An exposed strand edge poses a double problem for a binder: its backbone needs hydrogen-bond partners to replace water, while the side chains around it, some nonpolar and some charged, each need suitable company. Here the edge belongs to a bacterial GCN5-related N-acetyltransferase, and the binder is a 71-residue miniprotein. All structures and binding effects described here are predicted by computation, not measured.

Target sequence: MSASDIAGLAVLYKQFWGEESSSQLMTQKFKELQNNPHYIFLSAVEGNRLVGSVQGIICEELYGECKPFLVIENLVVDRQRRRQGVGRSLIAEMEKAAIKHGCYQVLFITENHRTEAVNFYSSLGFRKDTHKGFKKQLI

Starting binder sequence: SEDLSGVTFIYPKQGDQLPIVIMNADPKQLKSVKAYLRKAFKERGEPLEPVTVTLTHKGKEETYILDLSKN

Folding the sequences together gives this model.
């Protein structure tokens, strides 16, 4: 990912969540995070077009052997490029990055009604029925 | 002869020590991949230094070092 991807990323986020993003605030935030080794940003590009992205956050632990874990956020793939292996490859590369950082697990939360997303992650070895995720809106 | 139609490039952010992954490209396309990356790095103002690339095709992965300082 580079700063030149941010405008395309905002378009992909609107495509998937229907919400506008501030490209200005996203660019400023990316500049703050790009040198932080706990943040991993992957861009998928075809020709000169951003067609997918995923974010990983490496979370340190103060427990047991203090091995970190990685949280996946904001996996998006362009609607016209779905089912072409882009999402699978983005997650596979994120898992390799997590292993390189010594992470013992990868986790994320998705909405239960997203049946295609649930089936996709299950096909990648994520277990869907072992845990509950709880979300509380604060504003 | 270059044809990168259907080829997808997966980029980390600069400073992440991760390879660039190229989907749906076989070793015969390495010259076209190198030309594409050289152009992209020039447009981004990134140094034309050697990069590690991993090609994936039909479930196989092959890793190469491409010297972007040369055509």
């Amino acid at each position: 990912m580079s700063a030149s991807d941010i405008a395309g990323l905002a378009v992909l986020y609107k495509q998937f969540w229907g919400e506008e993003s501030s490209s200005q605030l996203m660019t400023q935030k990316f500049k703050e995070l790009q040198n932080n080794p706990h943040y991993i940003f992957l861009s998928a590009v075809e020709g000169n077009r951003l067609v997918g992205s995923v974010q990983g956050i490496i979370c340190e632990e103060l427990y047991g052997e203090c091995k970190p874990f990685l949280v996946i956020e904001n996996l998006v793939v362009d609607r016209q490029r779905r089912r072409q292996g882009v999402g699978r490859s983005l997650i596979a590369e994120m898992e390799k990055a997590a292993i390189k950082h010594g992470c013992y697990q990868v986790l994320f939360i998705t909405e239960n009604h997203r049946t295609e997303a649930v089936n996709f992650y299950s096909s990648l070895g994520f277990r869907k029925d072992t845990h509950k995720g709880f979300k509380k809106q604060l504003i | 002869s270059e044809d990168l139609s259907g080829v997808t490039f997966i980029y980390p952010k600069q400073g992440d020590q991760l390879p660039i992954v190229i989907m749906n490209a076989d070793p015969k396309q390495l010259k076209s991949v190198k030309a594409y990356l050289r152009k992209a790095f020039k447009e981004r103002g990134e140094p034309l230094e050697p990069v590690t690339v991993t090609l994936t095709h039909k479930g196989k992965e092959e890793t190469y070092i491409l010297d972007l300082s040369k055509n």

In the starting model, the binder's first strand pairs with the target's backbone through F9 and Y11, and the following loop continues the pairing through K13. Binder I10 lies against target A44, S89 and L90. The binder's first helix reaches the loop at target G47, and binder E61 forms a salt bridge with target K96.

The first variant changes T to I at position 8, just before the binder's first strand, and comes out ahead in the prediction. Threonine touches target A44 and hydrogen-bonds to target E46. Isoleucine gives up the bond but rests against both residues, suggesting that nonpolar bulk is worth more here than a hydroxyl. The edit is carried forward.

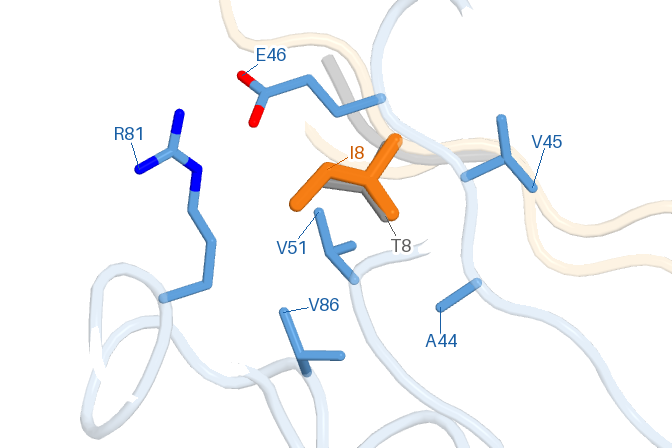
T to I at binder position 8 near target A44, E46 and V51, with the old side chain gray, the new one orange and target residues blue. Only one of the repeated predictions is pictured each time, with dashes for its possible hydrogen bonds; the text counts only contacts that most of the models share.

Changing F to K at position 9 and E to V at position 46 puts the next variant far behind the best design so far. K9 keeps the backbone bond to target V45, while V46, in a binder loop, loses a faint contact with target S2. Binder Y36 and R44 also lose contacts, with target G47 and S2 respectively. Either edit could be responsible, and neither is kept.

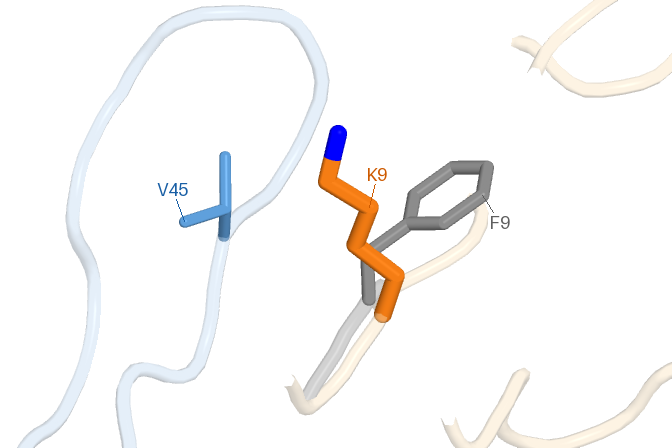
F to K at binder position 9, beside target V45.

V to T at position 7 with Y to L at position 11 also falls far behind in the prediction. Binder V7 only grazes target residues 45 to 47, whereas Y11 pairs with the backbone of target M1 and S43, touches V45 and hydrogen-bonds to D5. The variant cannot be placed reliably on the target, so there are no new contacts to interpret.

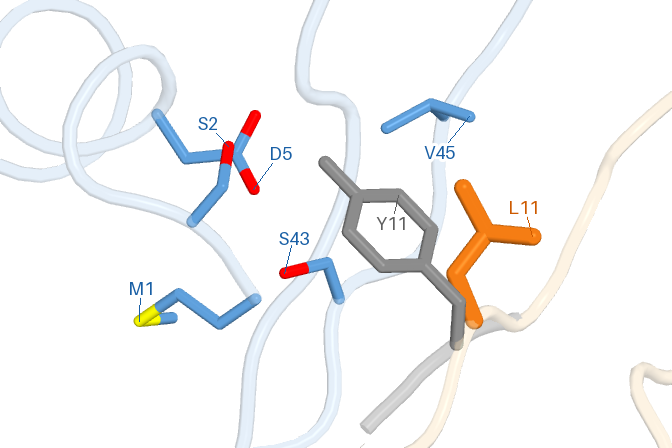
Y to L at binder position 11, with target M1, S2, D5, S43 and V45.

P to A at position 12, in the first strand, comes out level. Both residues make a backbone hydrogen bond with target M1, so the proline ring appears dispensable. The best design so far is unchanged.

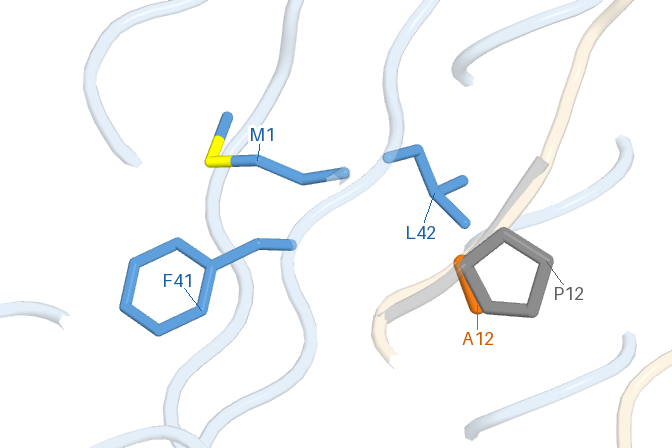
P to A at binder position 12, near target M1, F41 and L42.

With R to N at position 44, in the binder's first helix, the prediction falls far behind. Arginine lies against target S2, and the variant with the shorter, neutral asparagine has no dependable modelled placement. That modest contact hardly explains so large a loss.

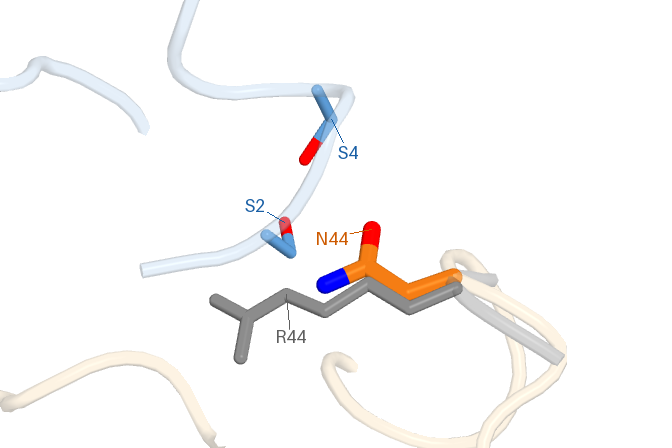
R to N at binder position 44 near target S2 and S4, with the variant laid onto the earlier design's pose.

P to A at position 12 returns alongside T in place of I at position 22, and the pair comes out ahead. In the binder's second strand, I22 has no lasting target contact, but T22 touches target E93 and hydrogen-bonds to it, a natural role for a hydroxyl beside a carboxylate. The binder shifts: A12 loses its bond to target M1 and Y11 its bond to target D5, while binder I8, F9 and I10 gain contact with target V51, V45 and L42 respectively. Since A12 alone makes no difference, threonine probably drives the gain, perhaps partly through this shift. Both edits are kept.

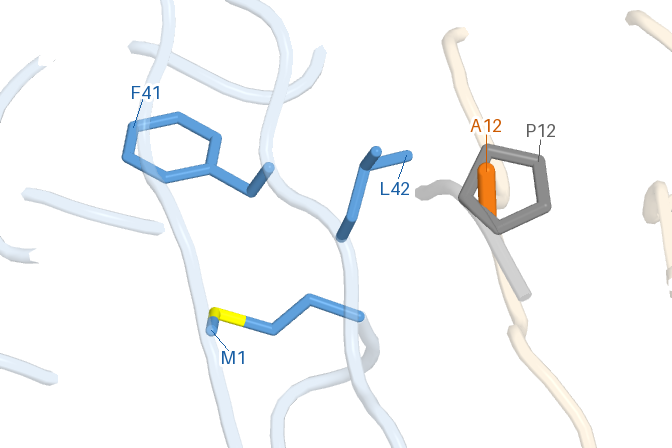
P to A at binder position 12, with target M1, F41 and L42.

The variant with F to L at position 9 and I to V at position 10 comes out behind. L9 preserves both the backbone bond and the side-chain contact with target V45. V10, shorter by a carbon, still meets target L42, S89, L90 and E93 but no longer A44, and binder Y36 stops resting against target G47. Poorer filling of the space between the target's strand and helix is a plausible cause, though the edits are not separated.

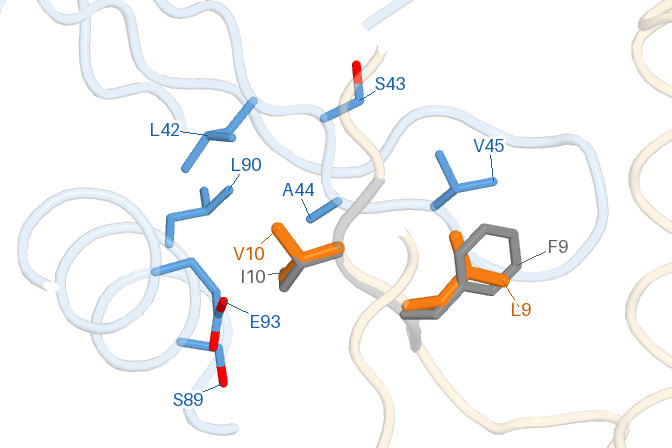
F to L at binder position 9 and I to V at 10, with target L42, A44, V45, S89, L90 and E93.

E to S at both positions 46 and 61 leaves the prediction far behind. Binder E46 now hydrogen-bonds to target S2 and S4, and serine retains only S4. In the fourth strand, S61 loses the salt bridge to target K96, and binder T22 also loses its bond to target E93. Polar contacts weaken on both flanks, so neither edit can be singled out.

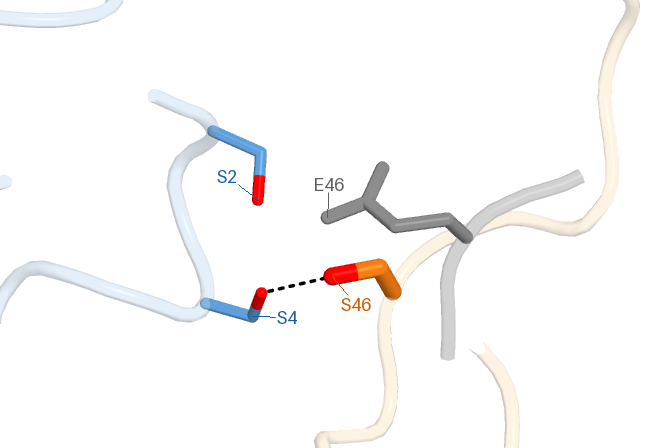
E to S at binder position 46, near target S2 and S4.

I to V at position 8 with F to Y at position 9 comes out far behind. V8 stays against target A44 and V51, trading E46 for V86. Y9 keeps the backbone bond to target V45 but loses the side-chain contact, and binder I10 loses target L42. The strand seems less snugly seated, although these small changes only partly explain the drop.

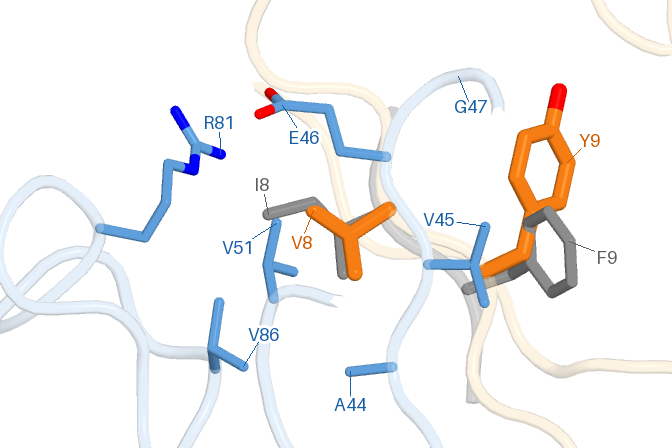
I to V at binder position 8 and F to Y at 9, with target A44, V45, E46, V51 and V86.

A to S at position 40 and E to D at position 46 together move the design ahead in the prediction. In the first helix, A40 merely brushes target G47, whereas the serine hydroxyl bonds to its backbone. D46 keeps the bonds to target S2 and S4 with a shorter, less flexible side chain, while binder R44 loses a backbone bond to target S4. Either edit may help, and both join the best design so far.

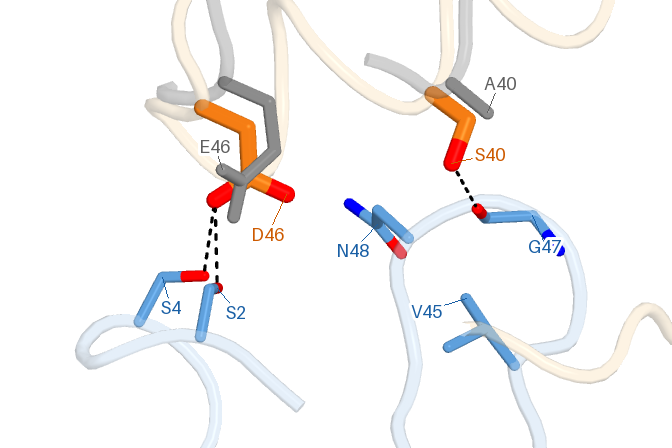
A to S at binder position 40 and E to D at 46, with target S2, S4, G47 and N48.

Next come A to Y at position 12 and S to N at position 40, which land far behind. Y12 adds contact with target I40 and L42, and N40 touches target G47 but moves its hydrogen bond to the backbone of N48. Meanwhile binder I10, Y11 and Y36 lose contact with target S89, S43 and G47, and binder E61 approaches the like-charged target E93. The larger side chains may gain their contacts at the expense of the overall fit.

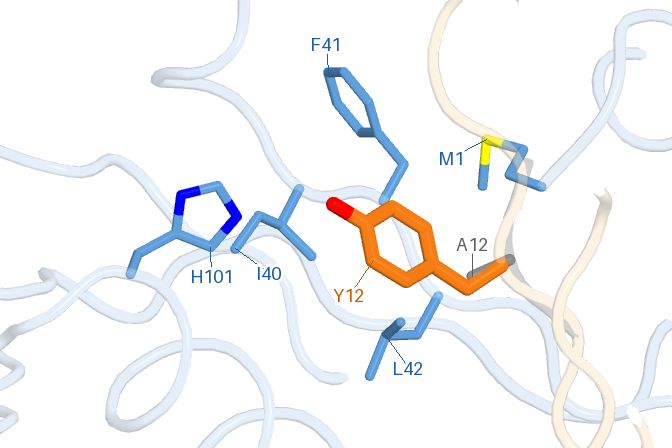
A to Y at binder position 12, near target M1, I40, F41 and L42.

F to Y at position 9 with Y to P at position 36 comes out behind. This time Y9 retains phenylalanine's contacts with target V45. P36 loses both the hydrogen bond and the surface contact that tyrosine makes with target G47, and proline can also distort a helix. That makes position 36 the likelier cause, though binder Y11 also loses target S43 and binder E61 again nears target E93.

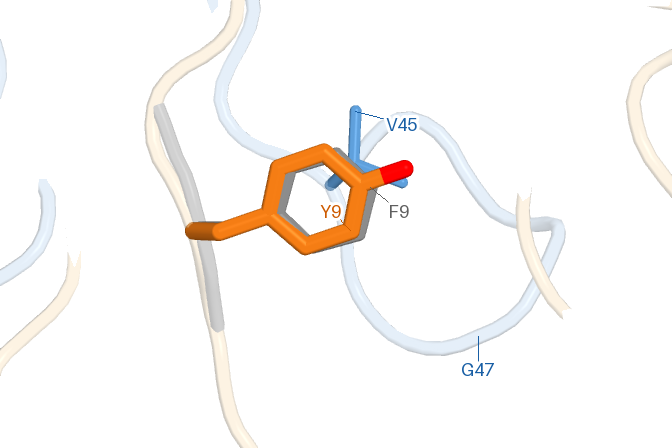
F to Y at binder position 9, beside target V45 and G47.

On its own, R to Y at position 44 drops the prediction far behind. In the best design so far, arginine forms a salt bridge with target D5 and lies along V45 and N48. Tyrosine makes no lasting target contact, and binder Q14 and E43 lose target N36 and N48. Taken with the asparagine variant, this suggests a need for arginine's reach, its charge or both.

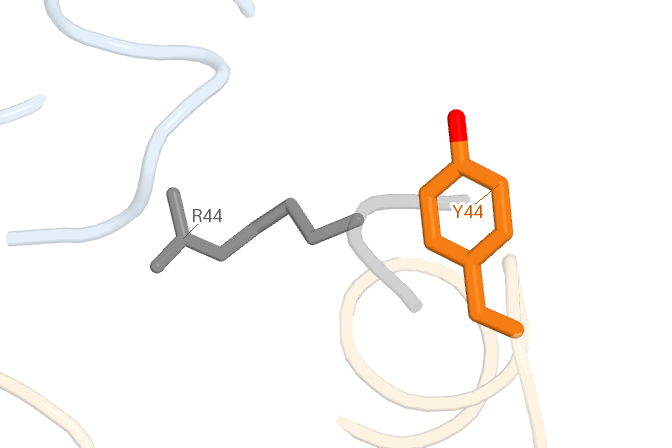
R to Y at binder position 44, with the old binder laid onto the new pose and no target residue close enough to draw.

K to M at position 13 with S to A at position 40 ends up far behind. Binder K13 by now only skims target M1, while methionine meets target F30 and F41 and pairs with the F41 backbone. However, A40 gives up the bond to target G47, and binder I8, Y11 and Y36 lose contact with target V51, S2 and G47. The new nonpolar contact evidently does not compensate, and may itself pull the binder out of place.

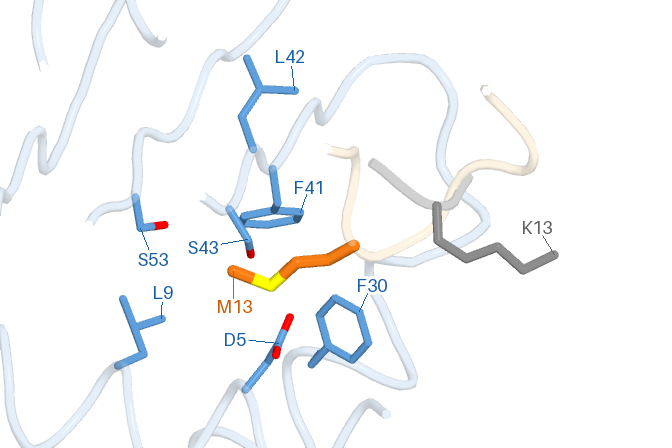
K to M at binder position 13, with target residues including F30, F41 and L42.

E to Q at position 43, in the first helix, leaves the prediction level. Both side chains rest against target N48, a contact that apparently needs no charge. Glutamate stays.

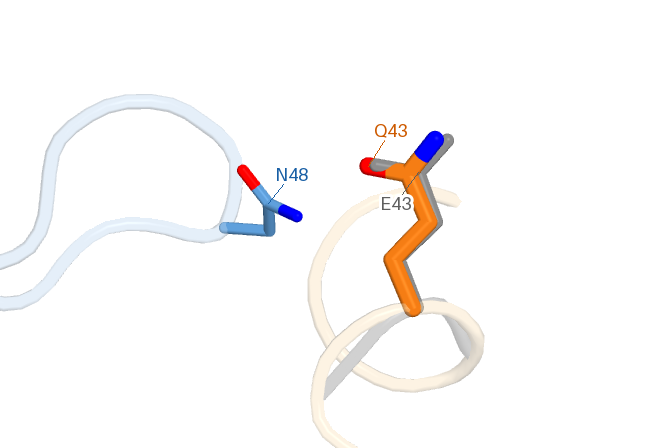
E to Q at binder position 43, beside target N48.

E to D at position 43 is likewise even with the best design so far, and is not adopted. The shorter aspartate still reaches target N48, so length also seems to matter little here.

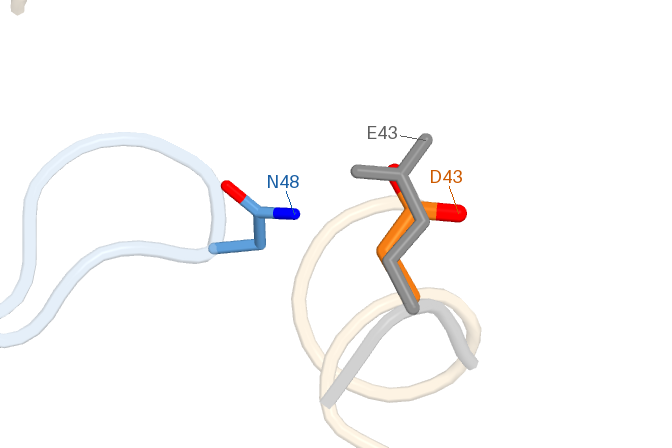
E to D at binder position 43, beside target N48.

Y to L at position 11 with Q to K at position 14 comes out level. L11 keeps the backbone bonds to target M1 and S43 but loses tyrosine's side-chain contacts. In the loop, Q14 bonds to the backbone of target N36, whereas K14 bonds to that of P37 and Y39; binder R44 also gains bonds to target S2 and S4. Gains may offset losses, but leucine at 11 is tolerated in this setting, unlike in its earlier pairing with T7. Neither edit is kept.

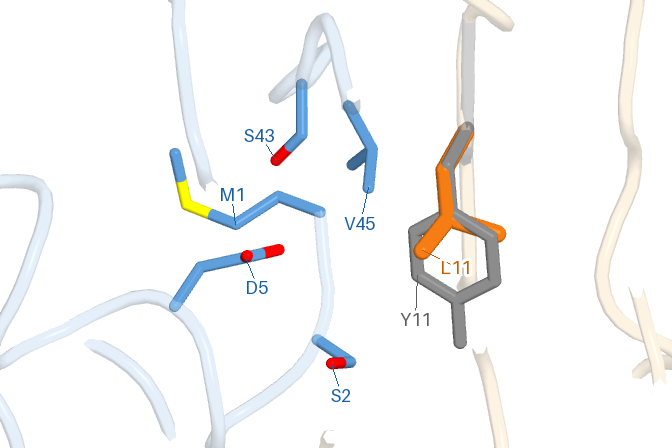
Y to L at binder position 11, near target M1, S2, D5, S43 and V45.

E to Q at position 61 neither gains nor loses ground in the prediction. The salt bridge to target K96 becomes a glancing contact, and binder R44 gains a backbone bond to target S4. The bridge thus seems dispensable here, hinting that the earlier double-serine loss has other causes. E61 remains.

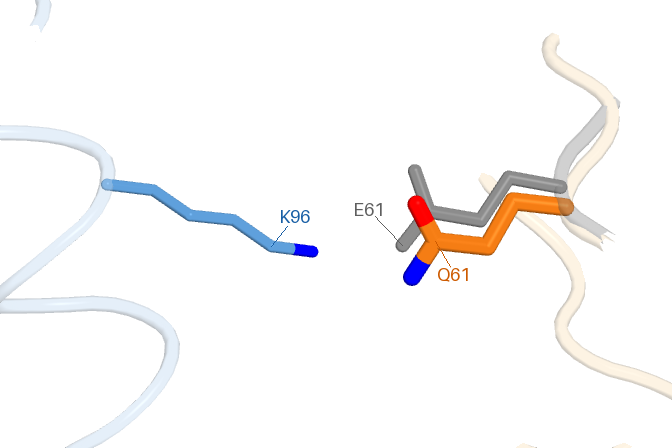
E to Q at binder position 61, beside target K96.

The best design overall carries I8, A12, T22, S40 and D46. It comes out far ahead of the start in the prediction, with a confidently modelled interface.

Final binder sequence: SEDLSGVIFIYAKQGDQLPIVTMNADPKQLKSVKAYLRKSFKERGDPLEPVTVTLTHKGKEETYILDLSKN

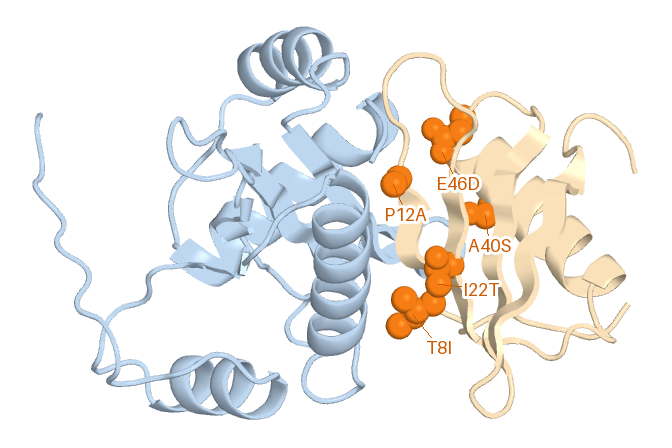
The final complex, with the target pale blue, the binder pale orange and side chains that differ from the start as orange spheres.

The predictions favor a binder strand that pairs with target V45, S43 and M1 and carries well-fitted nonpolar side chains: isoleucine at 8 against target A44 and V51, phenylalanine at 9 against V45, and isoleucine at 10 between the target's strand and helix. They favor threonine at 22 beside target E93, although its hydrogen bond does not persist in the final model. On the other flank, they favor Y36 and a small hydroxyl at 40 for the backbone of target G47, an acidic side chain at 46 for target S2 and S4, and especially arginine at 44 near target D5.

Positions 43 and 61 accept the conservative polar edits tried. The clearest thing to avoid is replacing R44. Paired edits also caution against shrinking positions 8 and 10, placing proline at 36, or adding contacts at 12 and 13 while the established ones slip away.